# Shaping a minibinder for a Serratia capsid protein

Our target is the major capsid protein from Serratia, possibly just one domain of it.

Target sequence: MANYGYEIVDLAPLFEVSPVNNFLLQALNVFDYGTSDTPKIEIDRIMNDNATLMNDNVKRYGSEHNTTQLPTATGYLVEIPHFARIDQISSQDFQGRKSLRADREEILLDISTEYVARHKLAHSRTVEAYLANCLFNAKVNTPKTDDQLIDYSTQFGTAQKVETLALSDASLDVMQAFDGFVNELAVDGQSLVSSVRRYVLFAGASMFSKIRFHASMKSAFQYVNPLDAGNVVFNVREVLPNVQTFTIPGTNIDVVKVADPILSAYIGADEGILLPIFVDGTGAYQRIAGPASRDLDLALGETAEYYMTLRKSNDWNDLSIRFEAGLLPVNHAFNLSMKITAA

The site has a nonpolar stretch near the target's N terminus, running through V9, L11, P13, L14 and V17. Nearby, a target helix presents L108 and L109 beside the acidic E105 and E106.

We start from a 93-residue minibinder that meets this site with its first and third helices.

Starting design: GDDDFDFREAVKAIILDFLYFSSGNGSEEFLEEMKKVYKYMKSLYKKLKRKAKRKNSRKIRFQIRQAKRMLRQLRELIKNAGDDDFDDFFKDI

A model of the two together, with the target as the first chain:
């Protein structure tokens, strides 16, 4: 590190290994990860153009050939949201952590470990909220009034479908209703539908219960094969053992209960959002990390999901922990999601 | 799991070495402790690479990247403390 009277210690590895409560959308891992070396990125609309591409025939004997037209790049230029935090470490922090056998380097490590864990929790909650707003509303809320509003529904011309499900009606066939909803989504998805692995319904707590205990579901459970152990939600239970889920019998739809405060801000108790989960690498949902901006060496280096440093003066009287990260979630498939209200 | 605990402890040990070095420590005993921590993290790095062949998750990929970064930084620290002979040991990483 350059010697300007400070020592800089890389804390990113400590951030990575620090324990944090798991979050549903991050555990589902449905966003394809990417990086950008620039603070602004052009998002390509080509994914939807390919959905109607067809080849035309030609006469068997002759020189006629059709030509391929490449789609016009109609990029959507956005600035990657940037986050920066700083914590100053004081003598009070040291006094509260004294140990019979610890020297000041060990104490500073303990302090740093605690601050790193708090930064990771704060950032992990922020990531969950940004992923939720992107996935459920096709929007990326900016944390500052000067930032541009990001709205993928407007920019890509994609609209979320809206349906009502009469769960108070005991004669409703819930399985048939959801099969119909998936068919509605498939019409709009065209070529993207072939990349769908499963569908997930993110259901508010009241809706989750109403579906699970509906009369038609009880009848269906009497005739259903054993639990599908290979579904996407099964892997989530390994990291979130308290998450409540079930598969709608006879369908490729997993229902996941939304109970945490972050996601509950986007999905009401009697609401649900049905949306597809794609094969890895499809790019329909992306999360893009941005470059650093507060440190020239970091900004010129390889883009990382986050950056974290301890800055320590030689006399130990100026100690700070600094964090920054860029995060842009992208949703190309908002027209394949459906908001369902329980009636 | 237990592997996540071992990796976390190795990361903390390396950061502690950075803090001691920044305080001016350059003793031969401290240099040997840095080499021990390096070898421990290298063994965990190799374990992570084997785990990635079986389950290539985003978490494992990030842990491998961070371990490689820390090993590189610790190697440079050991070189700056004056042990150039240790470079041949590093060439296999």
């Amino acid at each position: 590190m350059a010697n300007y009277g400070y020592e800089i210690v890389d804390l990113a590895p400590l951030f990575e290994v620090s324990p944090v409560n798991n979050f549903l959308l991050q555990a589902l891992n449905v966003f394809d990860y990417g990086t950008s070396d620039t603070p602004k990125i052009e998002i390509d609309r080509i994914m939807n153009d390919n959905a109607t591409l067809m080849n035309d025939n030609v006469k068997r004997y002759g020189s006629e050939h059709n030509t391929t037209q490449l789609p016009t790049a109609t990029g959507y230029l956005v600035e990657i949201p940037h986050f920066a935090r700083i914590d100053q470490i004081s003598s009070q922090d040291f006094q509260g952590r004294k140990s019979l056998r610890a020297d000041r380097e060990e104490i500073l490590l303990d302090i740093s470990t605690e601050y790193v864990a708090r930064h990771k929790l704060a950032h992990s909650r922020t990531v969950e909220a940004y992923l939720a707003n992107c996935l459920f509303n096709a929007k990326v809320n900016t944390p500052k009034t000067d930032d541009q509003l990001i709205d993928y529904s407007t920019q890509f011309g994609t609209a979320q479908k809206v349906e009502t499900l009469a769960l108070s009606d005991a004669s409703l066939d819930v399985m048939q209703a959801f099969d119909g909803f998936v068919n509605e989504l498939a019409v709009d998805g065209q070529s993207l539908v072939s990349s769908v692995r499963r569908y997930v319904l993110f259901a508010g707590a009241s809706m989750f219960s109403k579906i699970r205990f509906h009369a038609s579901m009880k009848s269906a459970f009497q005739y259903v094969n054993p639990l599908d152990a290979g579904n996407v939600v099964f892997n989530v239970r390994e990291v979130l053992p308290n998450v409540q889920t079930f598969t709608i019998p006879g369908t490729n739809i997993d229902v996941v209960k939304v109970a945490d405060p972050i996601l509950s801000a986007y999905i009401g108790a009697d609401e649900g959002i049905l949306l597809p989960i794609f094969v890895d690498g499809t790019g329909a949902y992306q999360r893009i990390a941005g470059p650093a901006s507060r440190d020239l060496d970091l900004a010129l280096g390889e883009t990382a999901e986050y950056y974290m440093t301890l800055r320590k003066s030689n006399d130990w009287n100026d100690l700070s922990i600094r964090f920054e990260a860029g995060l842009l979630p992208v949703n190309h498939a908002f027209n394949l999601s459906m908001k369902i209200t329980a009636a | 799991g237990d592997d996540d605990f071992d990796f976390r402890e190795a990361v903390k040990a390396i950061i502690l070495d950075f803090l001691y070095f920044s305080s001016g420590n350059g003793s031969e005993e401290f240099l040997e402790e840095m080499k021990k921590v390096y070898k421990y993290m290298k063994s965990l790095y190799k374990k992570l690479k084997r785990k990635a062949k079986r389950k290539n998750s985003r978490k494992i990929r990030f842990q491998i990247r961070q371990a490689k970064r820390m090993l590189r930084q610790l190697r440079e620290l050991i070189k700056n403390a004056g042990d150039d002979d240790f470079d041949d040991f590093f060439k296999d990483i």

Every structure and outcome here is a computer prediction, untested by experiment. Each step is compared with the baseline, the best design so far. Mutations are always in the binder and come in threes, so their individual effects remain uncertain.

## 1. Positions 8, 19 and 62

We change R to H at position 8, L to M at position 19 and F to M at position 62. The result is far inferior by the score, and the model cannot place the binder reliably. Binder R8 had rested on target V17, and binder L19 on target E105, L108 and L109. Methionine is nonpolar too, but may lack the shape that spot needs.

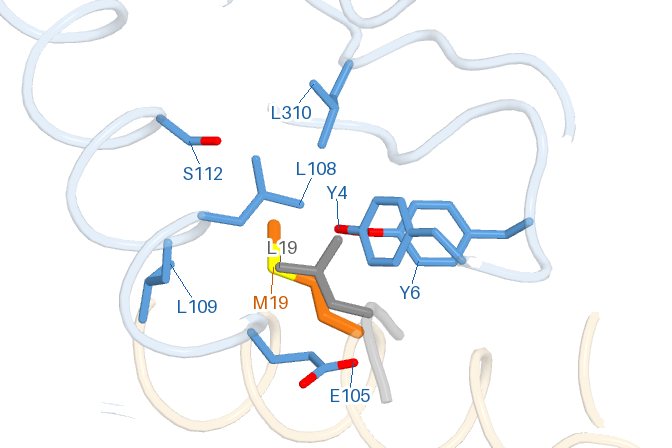
L to M at position 19 near target E105, L108 and L109, with the old side chain gray, the new one orange and target residues blue. The close-ups each come from a single predicted structure, whose polar contacts are dashed; only those that persist from model to model count as bonds in the text.

## 2. Positions 19, 20 and 62

Next come L to E at position 19, Y to H at position 20 and F to R at position 62. By the score this is far inferior, again without a trustworthy complex. Glutamate would bring charge to the target's leucines and could repel its E105. Histidine may not reach target D103, which binder Y20 hydrogen bonds to.

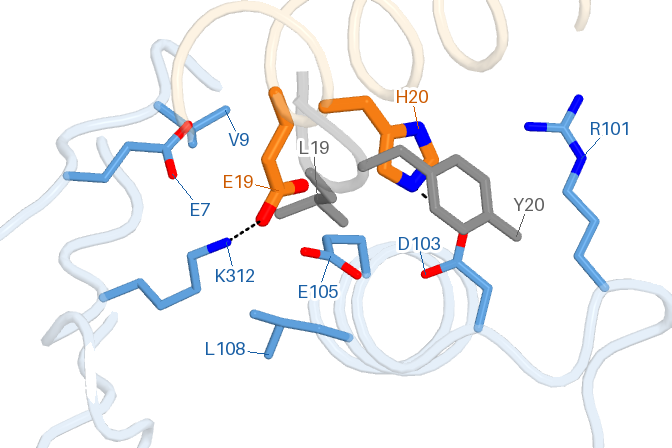
L to E at position 19 and Y to H at position 20, with target D103, E105 and L108.

## 3. Positions 11, 18 and 62

Now take V to S at position 11, F to Y at position 18 and F to A at position 62. This design is superior by the score and becomes the baseline. Binder V11 lay against target P13, L14 and V17; serine keeps L14 and hydrogen bonds to its backbone, which may help. Binder Y18 still meets target V9, while position 62, previously marginal, leaves the interface.

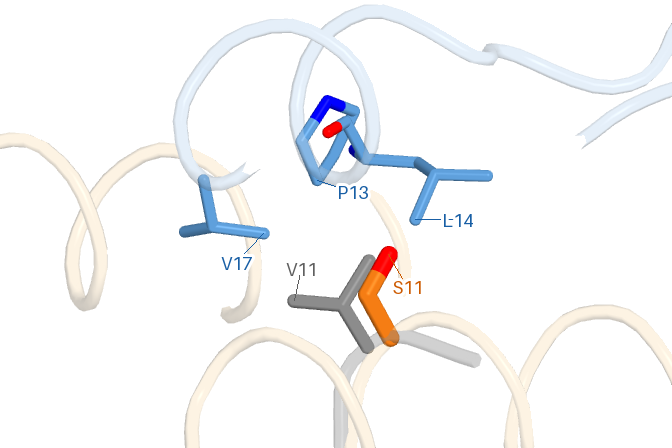
V to S at position 11, with target P13, L14 and V17.

## 4. Positions 20, 65 and 69

We try Y to A at position 20, R to K at position 65 and R to K at position 69. The score rates this far inferior. The binder moves, and its A20 only grazes target E105, without tyrosine's bond to D103. Both arginines had salt bridges to target E16; binder K65 finds no partner and K69 pairs with target D10. Keeping a charge need not keep a contact.

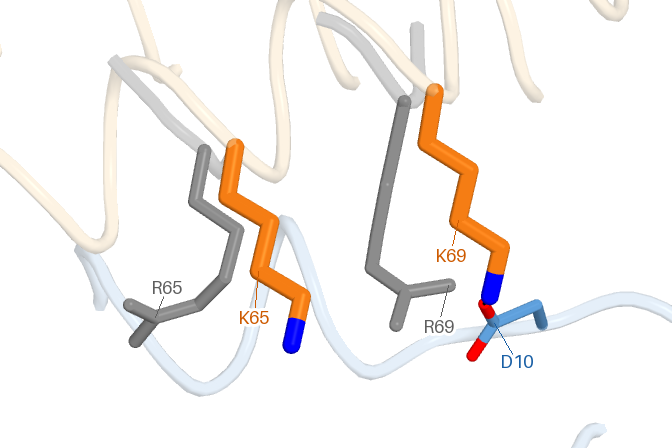
R to K at positions 65 and 69 with target D10, the old binder overlaid on the new pose.

## 5. Positions 11, 19 and 72

Here we have S to D at position 11, L to A at position 19 and R to N at position 72. The outcome is far inferior by the score, with no dependable placement. Aspartate cannot donate a hydrogen bond to the backbone of target L14, alanine probably leaves a gap beside target L108, and asparagine cannot keep the salt bridge to target E302.

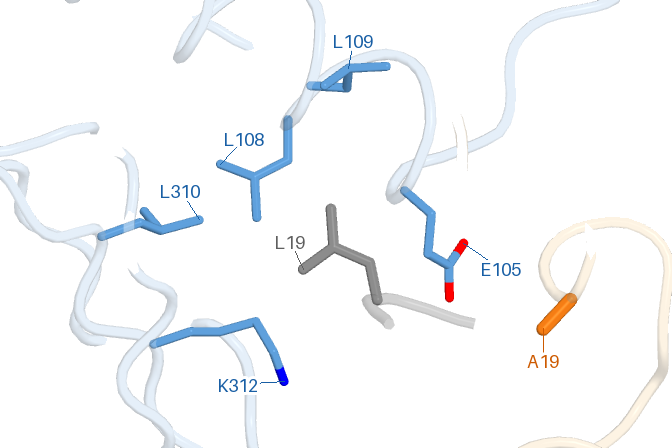
L to A at position 19 near target E105, L108 and K312, overlaid on the earlier pose.

## 6. Positions 8, 20 and 73

The mutations are R to L at position 8, Y to L at position 20 and Q to V at position 73. This variant is inferior by the score. Binder L8 keeps target V17 but loses P19. Binder L20 and V73 still touch the target, but the hydrogen bonds to its D103 and its D10 backbone disappear. Nonpolar contact seems a poor substitute here.

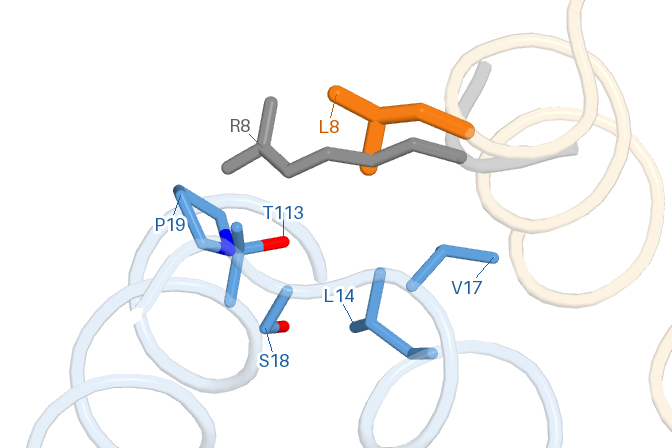
R to L at position 8, with target V17 and P19.

## 7. Positions 12, 16 and 70

Consider K to R at position 12, L to V at position 16 and M to L at position 70. By the score, they leave us far inferior. Yet binder R12 adds a salt bridge to target D110 and a hydrogen bond to T113, binder V16 adds target L109, and binder L70 settles against target P13. Losses elsewhere, including the bridge from binder R65 to target E16, may matter, but the contacts don't fully explain the drop.

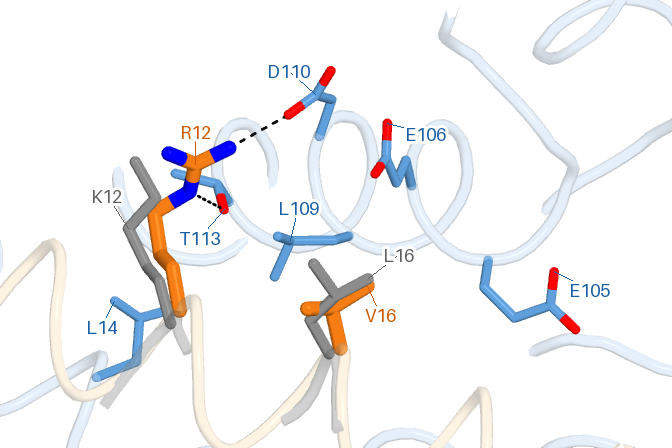
K to R at position 12 and L to V at position 16, with target L109, D110 and T113.

## 8. Positions 18, 19 and 73

We turn to Y to E at position 18, L to M at position 19 and Q to R at position 73. The design comes out far inferior by the score, its position on the target uncertain. A charge replaces the ring against target V9, and arginine may disturb glutamine's bond to the target D10 backbone. Methionine at position 19 also featured in step 1, which adds suspicion without proving blame.

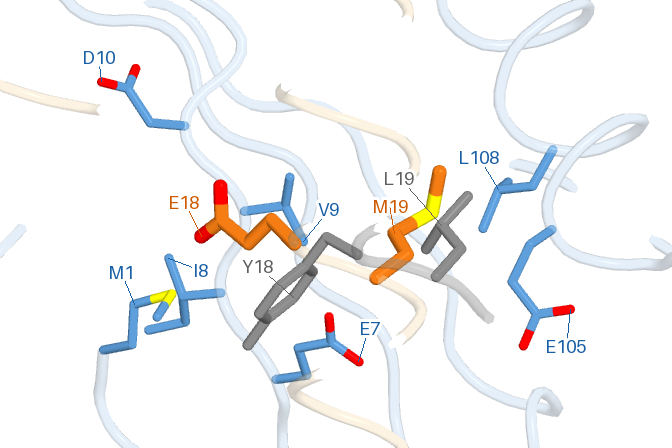
Y to E at position 18 and L to M at position 19, with target V9, E105 and L108.

## 9. Positions 16, 18 and 73

This step makes L to R at position 16, Y to F at position 18 and Q to N at position 73. It is superior by the score, and all three carry forward. Binder R16 forms a salt bridge with target E106, which leucine could only touch. The binder repositions, and its F18 spreads from target V9 along G5 to I8 and onto L310. The starting design had F18 without that reach, so the new placement probably matters. Binder N73 keeps the target D10 backbone bond, though binder S11 loses its bond to target L14.

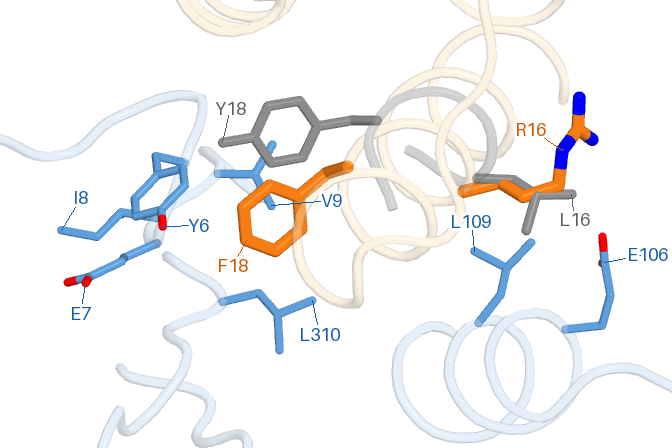
Y to F at position 18 and L to R at position 16, with target Y6 through V9, E106 and L310.

## 10. Positions 22, 56 and 70

Next are S to V at position 22, N to P at position 56 and M to L at position 70. The score marks this as inferior. Binder V22 leans on target E7 and K312, but the backbone hydrogen bond to K312 is gone, as is binder Y20's bond to target E106. Those losses may be the cost, since position 56 stays off the target and position 70 still meets its P13.

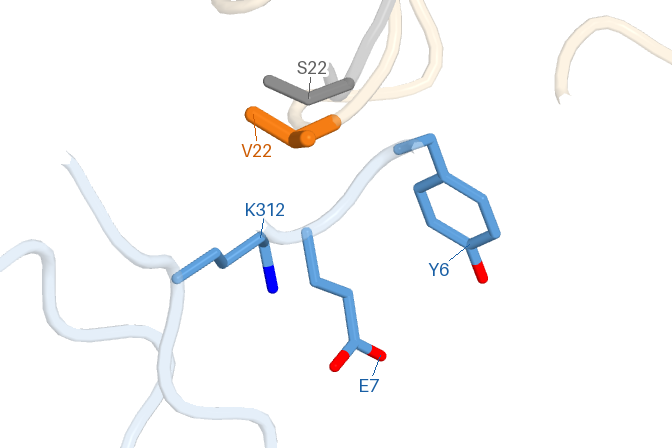
S to V at position 22, with target Y6, E7 and K312.

## 11. Positions 37, 41 and 66

We introduce V to L at position 37, M to V at position 41 and Q to V at position 66. The result, superior by the score, is our new baseline. Binder V66 gives up glutamine's bond to the target P13 backbone but adds V17 to its contacts with P13 and E16, plausibly suiting this largely nonpolar patch. Binder R65 regains its bridge to target E16. Positions 37 and 41 make no lasting target contact, though they could act through the fold.

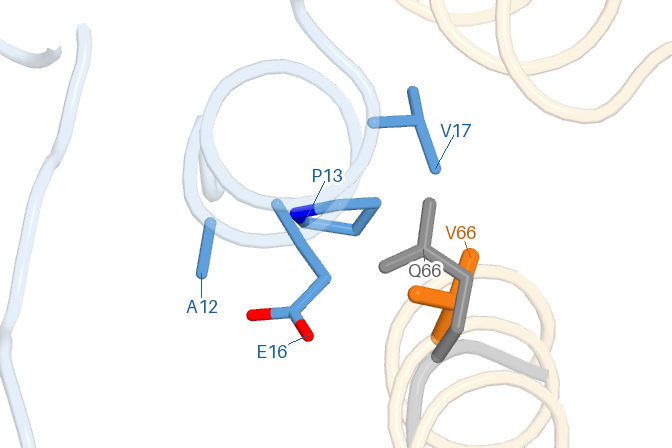
Q to V at position 66, with target P13, E16 and V17.

## 12. Positions 8, 20 and 81

Now we test R to Y at position 8, Y to K at position 20 and A to L at position 81. This is far inferior by the score. Binder Y8 adds target L14 and S18, and binder K20 trades hydrogen bonds for salt bridges to target D103 and E105. However, position 81 loses its backbone bond to target Y6, and binder F18 loses target E7, I8 and L310. Those losses may outweigh the gains.

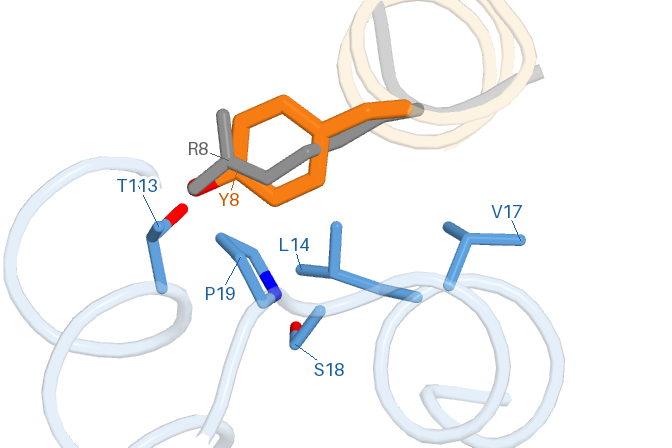
R to Y at position 8, with target L14, V17, S18 and P19.

## 13. Positions 15, 19 and 65

Take I to D at position 15, L to K at position 19 and R to F at position 65. The score is far inferior, and no convincing complex emerges. Binder I15 and L19 had covered target L11, L14, L108 and L109, where burying charges is probably costly. Phenylalanine also cannot form the salt bridge to target E16.

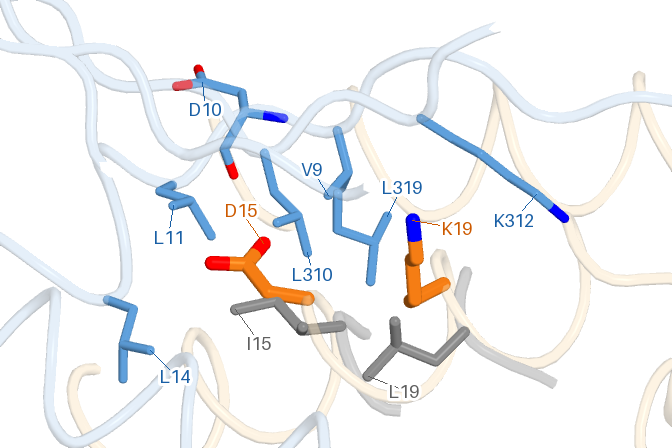
I to D at position 15 and L to K at position 19 near target L11, L14 and K312, overlaid on the earlier pose.

## 14. Positions 7, 25 and 70

We make F to Y at position 7, N to Y at position 25 and M to A at position 70. By the score this design is far inferior, and the model cannot settle where it sits. Binder F7 only brushed target V17. Likelier causes are a bulky ring replacing binder N25, which hydrogen bonded to target E105, or the smaller side chain against target P13.

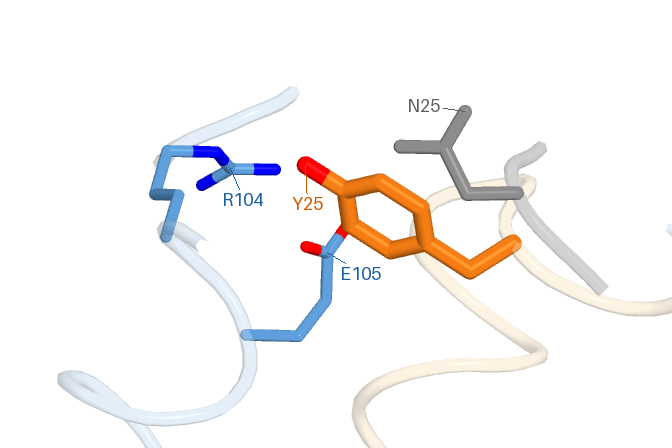
N to Y at position 25 with target R104 and E105, overlaid on the earlier pose.

## 15. Positions 20, 21 and 77

Here come Y to N at position 20, F to V at position 21 and L to V at position 77. Together they are far inferior by the score. The binder sits differently, and its N20, perhaps too short, holds none of tyrosine's partners, target D103, E105 and E106. Binder V21 keeps target Y6 but loses M1, while binder V77 moves from target Y6 to Y4.

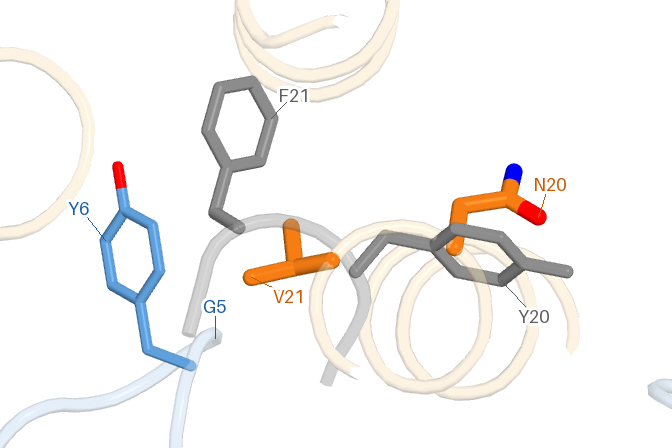
F to V at position 21 and Y to N at position 20 with target G5 and Y6, the old binder overlaid on the new pose.

## 16. Positions 12, 18 and 80

We swap K to H at position 12, F to L at position 18 and N to D at position 80. The variant proves far inferior by the score. Binder H12 keeps target L14, but the binder is displaced and its L18 retains only target V9. Binder D80 leaves target Y6 and just skims M1. Leucine may lack the broad face needed along this stretch.

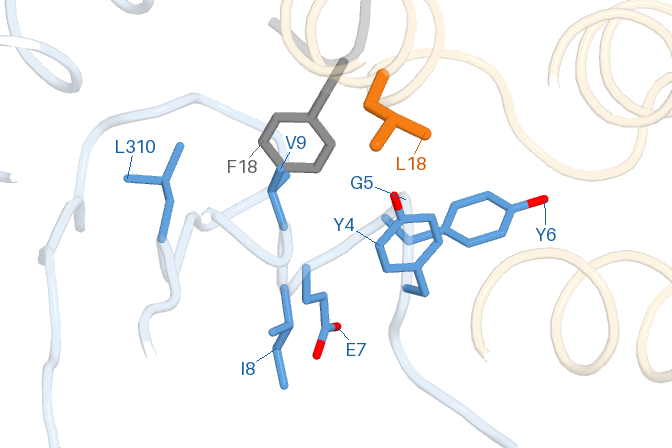
F to L at position 18, with target Y6 through V9 and L310.

## 17. Positions 21, 58 and 77

Our mutations are F to H at position 21, R to D at position 58 and L to I at position 77. The score finds them far inferior. Binder D58 hydrogen bonds to target N29, which arginine simply touched. But binder H21, I77 and F18 all lose target Y6, suggesting that the hold on the target's N terminus depends on these side chains together.

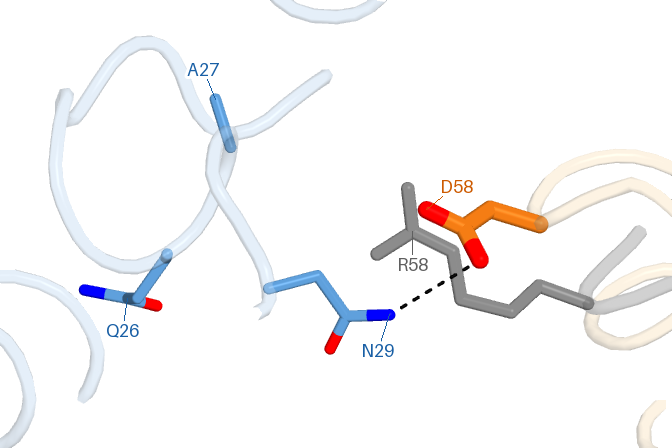
R to D at position 58, with target Q26, A27 and N29.

## What this target wants

The best design is the baseline from step 11, which builds on steps 3 and 9. It is far superior to the start by the score, with a confidently predicted interface.

Final design: GDDDFDFREASKAIIRDFLYFSSGNGSEEFLEEMKKLYKYVKSLYKKLKRKAKRKNSRKIRAQIRVAKRMLRNLRELIKNAGDDDFDDFFKDI

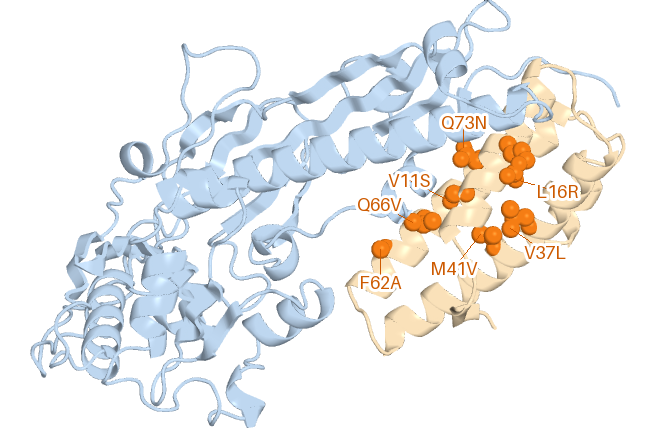
The final complex, with the target pale blue, the binder pale orange and side chains that differ from the start as orange spheres.

The predictions favor a nonpolar center on the binder's first helix, with I15 and L19 against the target's leucines. Binder F18 and F21 supply rings along the target's N terminus, joined around its Y6 by binder L77, N80 and A81. Binder S11, V66 and M70 cover target P13, and binder R8 reaches target V17 and P19.

Around that center, they favor well-placed polar groups: binder R16, R65 and R69 paired with target E106, E16 and D10, respectively. Binder Y20 hydrogen bonds to target D103 and E106, binder S23 and N25 to target E105, and binder N73 to the target D10 backbone.

They argue against charges at binder positions 15, 18 and 19, and against giving up the rings at 18 and 21. Every design that replaced L19 or Y20 is inferior, though always with other mutations present. Above all, the predictions favor preserving these contacts together, since a new salt bridge often fails to make up for losses elsewhere.